The target is the BTB domain of the BTB/POZ domain and ankyrin repeat-containing protein NPR1 from Malus hupehensis.

Target sequence: SDADIVVEGIPVGVHRCILASRSGFFRELFKREKGSSGKEDRPKYCMSDFLPYGDVGYEAFLVFLSYVYTGKLKPSP

Starting antibody Fv, numbered sequentially along each chain: VH: QVQLQQSGAEVMKPGASVKISCKGTGYTSTFEVYEWVKQRPGHGLERIGEILPFYDVLNYNEKFRGKATFTADKSSKTAYMQLSSLTSEDSAVYYCARFDILVEGEEYWGQGTSVTVSS VL: DVLMTQTPLSLPVSLGDQASISCRSSQSLLDDDGNNFLEWYLQKPGQSPKLLIYKASNRASGVPDRFSGSGSGTDFTLKISRVEAEDLGVYYCFQDYTANATFGGGTKLEIK

Folding the sequences together gives this model.
Amino acid sequence: SDADIVVEGIPVGVHRCILASRSGFFRELFKREKGSSGKEDRPKYCMSDFLPYGDVGYEAFLVFLSYVYTGKLKPSP
Amino acid sequence: QVQLQQSGAEVMKPGASVKISCKGTGYTSTFEVYEWVKQRPGHGLERIGEILPFYDVLNYNEKFRGKATFTADKSSKTAYMQLSSLTSEDSAVYYCARFDILVEGEEYWGQGTSVTVSS
Amino acid sequence: DVLMTQTPLSLPVSLGDQASISCRSSQSLLDDDGNNFLEWYLQKPGQSPKLLIYKASNRASGVPDRFSGSGSGTDFTLKISRVEAEDLGVYYCFQDYTANATFGGGTKLEIK
């Protein structure tokens, strides 16, 4: 993994190229929030900063990542 | 309980494009997925693909890549499928279905939209 | 593509009979976690499809217990212990193991 998505204060390691290839939401997020100006070796993206209403739960996010990474319908955690 | 309302029947000429809508109600989940399914007379069901609107995740079955295009309007809770370069083989009933990736065993279906391509 | 073969194509029954429908996939639908990505749907005359069974053996919400699914890997079966009039229609199996998800050809359950 090359970045962290922080959900409920918990970092979740992700591969930006995979997320960007599969999700337009993350593709735009990573374009806008590139770490080119930062000093951090590993970018962090706090999900609460980008959601239109309330936070997504940590467990729910893991199910979503599985869905995006595997392409399988109705994945289980 | 939740019903999906699809747009009405369409009669089209070969080479035209058509856009079918699928409107849901009362949902605020960011994890809802819309599925699209084709059913030709005398044929069974064919899965076209799906869209997860909130995160803009799309998946097309290979047969329909270049034929079908999915979009959605999150504010109106409406999913759309456009079919391009219509031929007589595109004459079918098209269904949408909706589910939440976190909720197993529940799916809601639209009533179907008939598309007829006349030669 | 994963080919889904259903047998029989047509299944005539009397009300109260047991019914059994077979679905065979051209590749395994079993994942590393032990889940079979196989679903069963019923489409009654003039209606949209309705989910009956998911992950090969779990009944969807509101589905009567006379419906049961079984099998693993490439061979799956849907059984109806006592057929009622509301069960008539076309049954489809469906795999969502691959991104190119596919339906079987259907089995029509009809009165003798």
């Amino acid at each position: 993994s090359d970045a962290d998505i922080v959900v409920e204060g918990i970092p979740v390691g992700v591969h930006r190229c995979i997320l960007a290839s599969r999700s337009g939401f993350f593709r735009e997020l990573f374009k806008r929030e590139k770490g080119s100006s930062g000093k951090e070796d590993r970018p962090k993206y706090c999900m609460s900063d980008f959601l239109p209403y309330g936070d997504v739960g940590y467990e729910a996010f893991l199910v979503f990542l599985s869905y995006v990474y595997t392409g399988k319908l109705k994945p289980s955690p | 309980q939740v019903q999906l309302q699809q747009s009405g029947a369409e009669v089209m000429k070969p080479g035209a494009s058509v856009k079918i809508s699928c409107k849901g109600t009362g949902y605020t989940s960011t994890f809802e997925v819309y599925e699209w399914v084709k059913q030709r007379p005398g044929h069974g069901l064919e899965r076209i693909g799906e869209i997860l609107p909130f995160y803009d995740v799309l998946n097309y079955n290979e047969k329909f890549r270049g034929k079908a295009t999915f979009t959605a309007d999150k504010s109106s809770k409406t999913a759309y499928m456009q079919l391009s370069s219509l031929t007589s083989e595109d004459s079918a009933v098209y269904y949408c279905a909706r589910f939440d990736i976190l909720v197993e065993g529940e799916e809601y279906w639209g009533q179907g939209t008939s598309v007829t391509v006349s030669s | 593509d994963v080919l889904m073969t259903q047998t029989p194509l047509s299944l005539p029954v009397s009300l109260g009979d047991q019914a059994s429908i077979s679905c065979r996939s051209s590749q395994s639908l079993l994942d590393d976690d032990g889940n079979n990505f196989l679903e069963w749907y019923l489409q009654k005359p003039g209606q949209s499809p309705k989910l009956l069974i998911y992950k090969a053996s779990n009944r969807a919400s509101g589905v009567p217990d006379r419906f049961s699914g079984s099998g693993s890997g490439t061979d799956f079966t849907l059984k109806i212990s006592r057929v009622e009039a509301e069960d008539l229609g076309v049954y489809y199996c469906f795999q969502d193991y691959t991104a190119n998800a596919t339906f079987g050809g259907g089995t029509k359950l009809e009165i003798k």

Every structure and binding outcome described here is computed rather than measured.

The first design changes VH Y to R at position 55, D to L at 56 and L to I at 102. Y55 lies against the target's F25, F26 and F64, D56 bonds to its G24 backbone, and L102 touches its A60 and V63. Is this a stronger binder than the start, or a weaker one?

Far weaker, by prediction. No reliable bound arrangement emerges, so the start remains the current lead. Putting charged arginine among phenylalanines may be costly, but the substitutions cannot be judged separately.

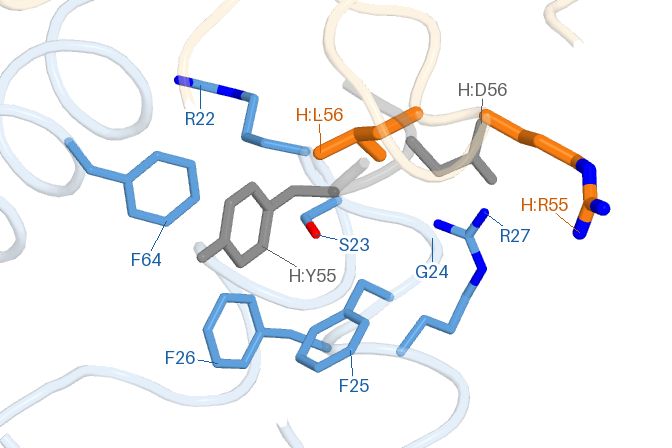
VH Y55R and D56L laid onto the starting pose near target G24, F25 and F64, with old side chains gray, new ones orange and target residues blue. Dashes in these pictures mark polar contacts in a single prediction; the text follows the consensus of the predictions, so the two can differ.

Would you expect N to G at VL position 35, where asparagine only grazes the target's S76, to help engagement?

No, predicted engagement seems unaffected, and the substitution is dropped. Glycine makes no consistent contact, suggesting that this CDR-L1 side chain contributes little.

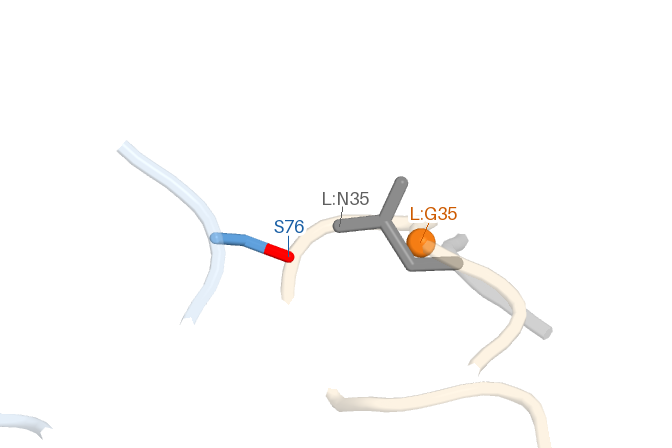
VL N35G near target S76.

Is binding worse or better with Y to F at VH position 55, the CDR-H2 residue lying against the target's F25, F26 and F64?

Better, in the prediction, and this becomes the current lead. Phenylalanine keeps those contacts and the backbone hydrogen bonds to target S23 and F25, and also reaches L51. This oily pocket probably prefers a ring without a polar hydroxyl.

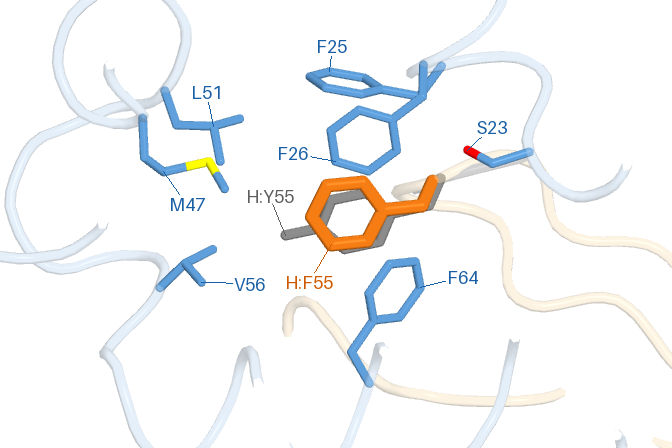
VH Y55F among target F25, F26, L51 and F64.

Is there any benefit from F to M at VH position 55, with F to D at VL 37 and E to D at VL 39? F55 occupies the pocket, F37 rests on the target's K72, and E39 pairs with its K74.

No predicted benefit and no harm, so the current lead stays. Methionine touches target F25, F26, M47 and F64, while D37 and D39 form salt bridges with K72 and K74 respectively. A flexible hydrophobic side chain seems acceptable in the pocket, though gains and losses could be cancelling.

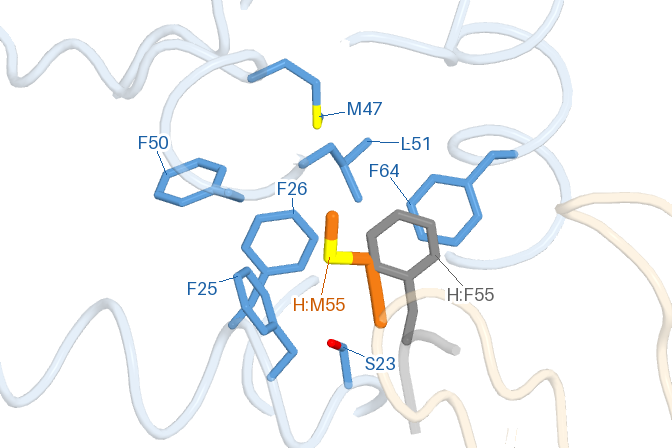
VH F55M among target F25, F26, M47 and F64.

VH D56 bonds to the target's G24 backbone, and VL D96 touches its L73. Do D to T at position 56 and D to L at position 96 make a stronger binder or a weaker one?

A stronger one is predicted, and both enter the current lead. T56 keeps the backbone bond, while L96 lies against target L73 and K74. Leucine plausibly suits their nonpolar carbons better than aspartate does, although neither substitution can claim the gain alone.

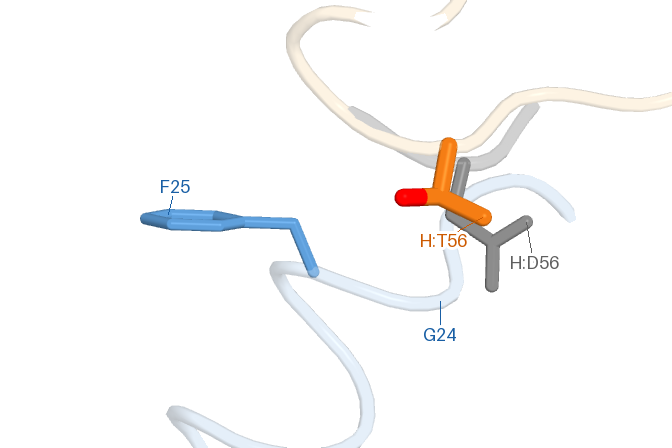
VH D56T beside target G24 and F25.

Should F to Y at VH position 55 and L to D at VL position 96 help engagement? F55 sits among the target's F25, F26, L51, F61 and F64, and L96 touches its L73 and K74.

No, they are predicted to hinder it greatly, and both are discarded. Y55 loses target L51 and F61, and D96 loses K74. T56 is still present, so it seems unable to sustain the gains without these hydrophobic residues.

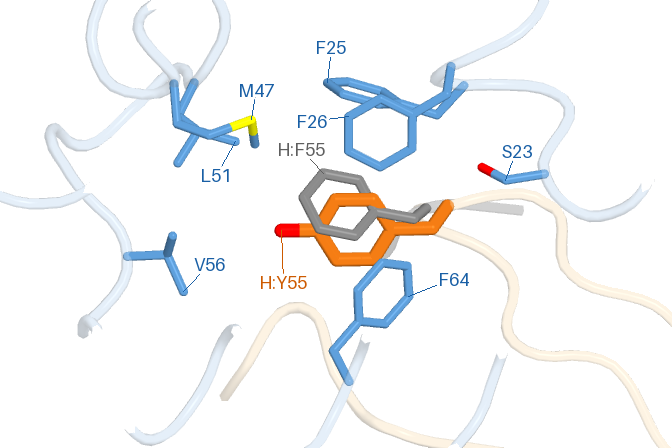
VH F55Y among target F25, F26, L51 and F64.

Is binding worse or better with F to H at VH position 99, F to Y at VL 37 and A to P at VL 101? The old residues touch the target's K74, K72 and, faintly, L73, respectively.

Better, as modelled, and all three join the current lead. H99 in CDR-H3 hydrogen-bonds to the target's L73 backbone, Y37 bonds to S76, and P101 rests against L73. VL D31 also gains a salt bridge to K72, and VL D33 a bond to S76. Together they may suit a target loop that offers both polar groups and a leucine to cover.

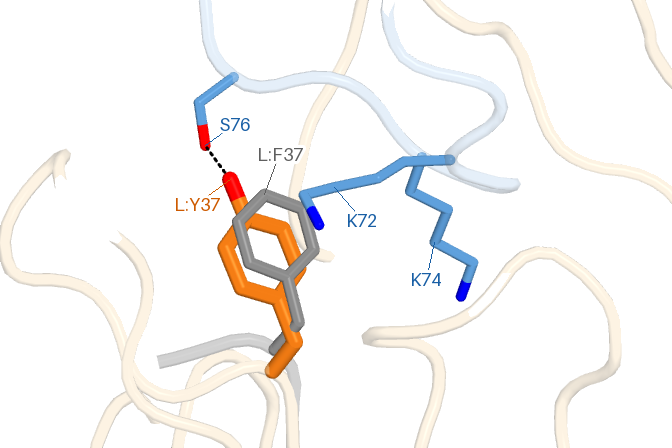
VL F37Y near target K72, K74 and S76.

Does any benefit come from F to S at VH position 55, D to H at VL 31 and N to V at VL 35? F55 fills the pocket, D31 pairs with the target's K72, and N35 brushes its S76.

None. The combination is a large predicted liability and is set aside. Serine keeps the backbone bonds but loses target F26, M47, L51 and F61. H31 loses the salt bridge, and V35 stays marginal. An underfilled pocket and the missing charge pair are both plausible causes.

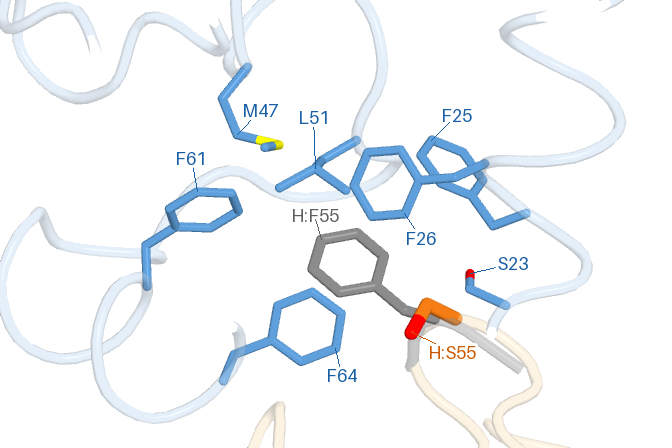
VH F55S among target F25, F26, M47, L51, F61 and F64.

VL Y37 touches the target's K72 and hydrogen-bonds to its S76. Does Y to F at position 37 give a stronger binder or a weaker one?

Neither; predicted binding is about equivalent, and Y37 stays. The ring still meets K72, but its S76 bond disappears, as do the VL D31 salt bridge and the VL D33 bond. These appear dispensable, which points to VH H99, VL P101 or both as the source of the earlier gain.

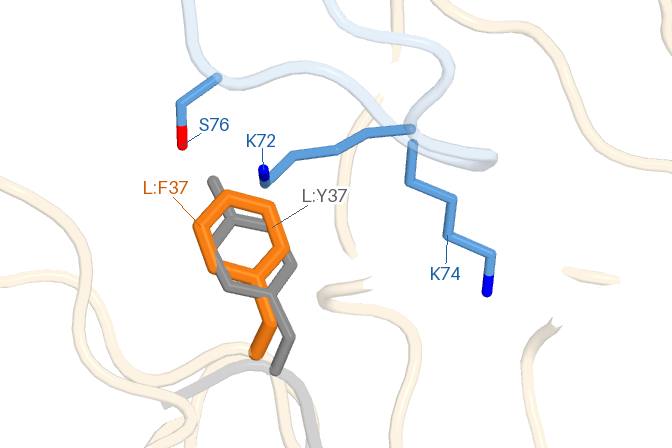
VL Y37F near target K72, K74 and S76.

Would you expect A to F at VL position 99, where alanine just skims the target's G71, to help?

No, modelled engagement is essentially unchanged, and alanine is kept. The new CDR-L3 ring reaches target R22 and G71, but added contact need not mean added affinity.

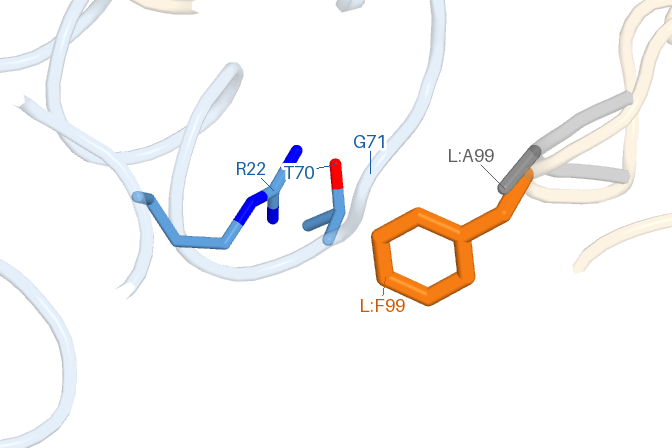
VL A99F near target R22, T70 and G71.

Is binding worse or better with T to Y at VH position 56 and V to P at 57? T56 bonds to the target's G24 backbone, and V57 touches its R22, S23, F64 and Y67.

Far worse, by prediction, and neither is retained. The complex has no dependable arrangement from which to read contacts. Proline could distort the CDR-H2 backbone, or tyrosine could crowd target G24.

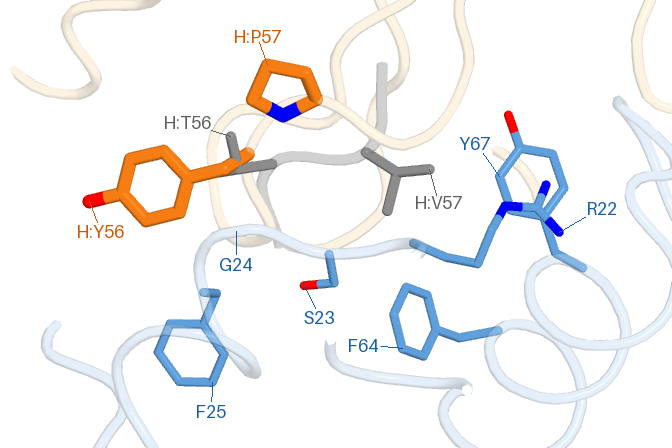
VH T56Y and V57P near target R22, S23, G24, F64 and Y67.

Is anything gained from V to L at VH position 33, H to W at VH 99 and F to V at VL 94? V33 touches the target's Y67, H99 bonds to its L73 backbone, and F94 lies against L73.

Nothing. They are a large predicted liability, so the current lead holds. L33 adds contact with target L73, but W99 loses the backbone bond and V94 has no stable contact. The fit around L73 may depend on closely matched side-chain sizes.

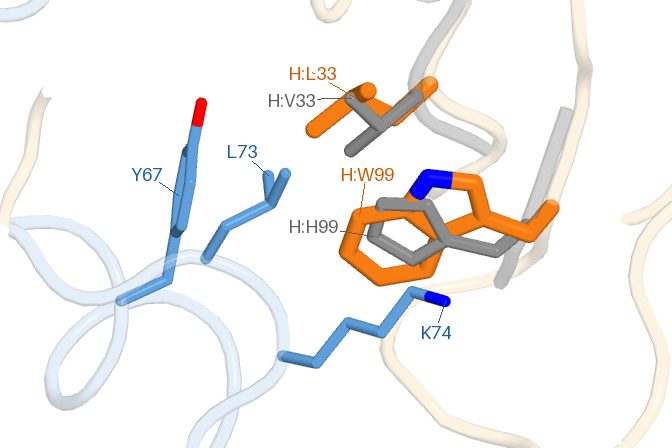
VH H99W and V33L near target Y67, L73 and K74.

VL L96 rests against the target's K74. Does L to K at position 96 make a stronger binder or a weaker one?

A weaker one, as computed, so leucine stays. K96 only grazes target K72, the binder shifts, and VH E35, E50 and H99 lose interactions with L73. Repulsion from the target's lysines and the loss of nonpolar contact are likely reasons.

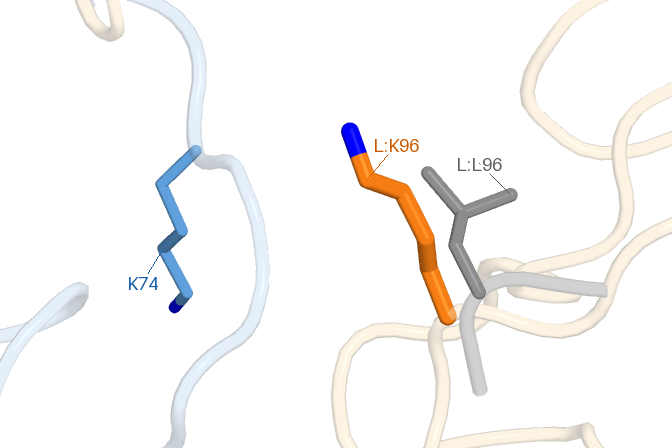
VL L96K near target K74.

Should L to F at VH position 52 and Y to V at VL position 97 help engagement? L52 touches the target's F64 and Y67, and Y97 hydrogen-bonds to K72 through the backbone.

No, predicted engagement seems unaffected, and neither is adopted. F52 keeps the same partners, while V97 retains only a faint touch on K72. Both positions may be tolerant, unless opposing effects cancel.

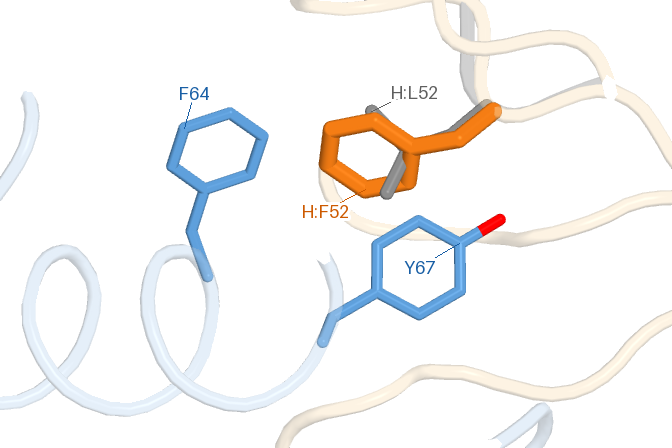
VH L52F against target F64 and Y67.

Is binding worse or better with F to H at VH position 31 and F to E at 55? F31 covers the target's V56, A60 and F64, while F55 fills the pocket.

Far worse, in the prediction, and both are rejected. H31 keeps only target A60, and E55 only a backbone bond to G24. The binder shifts, with VH F54 taking over the bonds to S23 and F25. Polar and charged replacements probably suit this hydrophobic surface poorly.

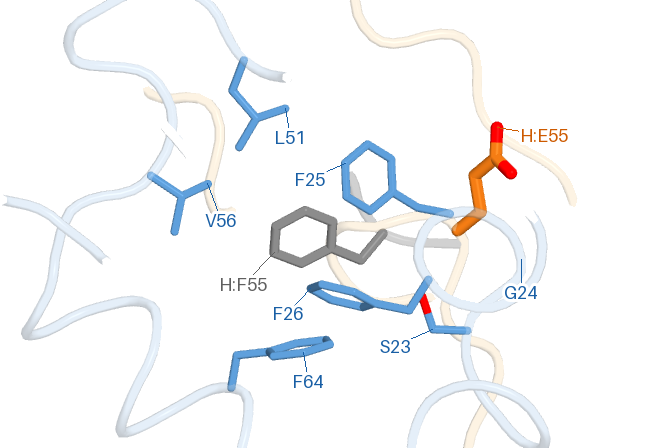
VH F55E near target G24, F25, F26 and F64.

The best design overall carries VH Y55F, D56T and F99H with VL F37Y, D96L and A101P. It is predicted to bind far better than the start, with a confidently modelled interface.

Final sequence: VH: QVQLQQSGAEVMKPGASVKISCKGTGYTSTFEVYEWVKQRPGHGLERIGEILPFFTVLNYNEKFRGKATFTADKSSKTAYMQLSSLTSEDSAVYYCARHDILVEGEEYWGQGTSVTVSS VL: DVLMTQTPLSLPVSLGDQASISCRSSQSLLDDDGNNYLEWYLQKPGQSPKLLIYKASNRASGVPDRFSGSGSGTDFTLKISRVEAEDLGVYYCFQLYTANPTFGGGTKLEIK

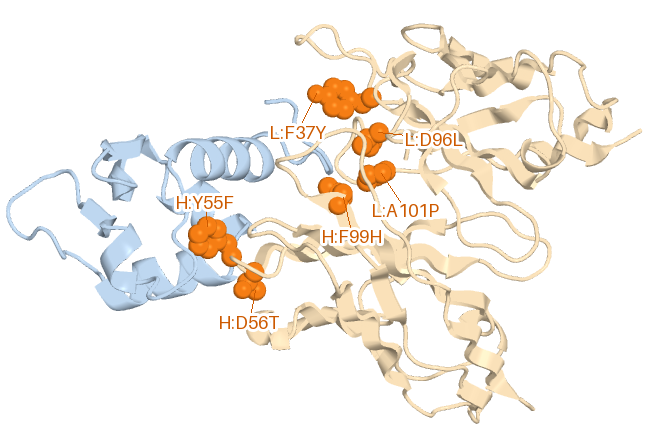
The final complex, with the target pale blue, the binder pale orange and side chains that differ from the start as orange spheres.

What does this target want from a binder?

The predictions favor a sizeable hydrophobic side chain at VH 55, with phenylalanine the best supported, in the pocket formed by target F25, F26, M47, L51, F61 and F64. Around it, CDR-H2 bonds to the target's S23 to F25 stretch through backbone atoms, while nonpolar VH F31, L52, V57, I101 and L102 cover the adjoining helical surface.

Along the target's K72 to S76 loop, they favor leucine at VL 96 and the combination of VH H99 and VL P101, with VL F94 against L73 and acidic VH E107 and VL E39 paired with K74. VL 35, 37 and 99 appear more forgiving.

They disfavor lysine at VL 96. On the less direct evidence of combined substitutions, they also argue against small or charged residues at VH 55, tyrosine and proline together at VH 56 and 57, and resizing several side chains around target L73 at once.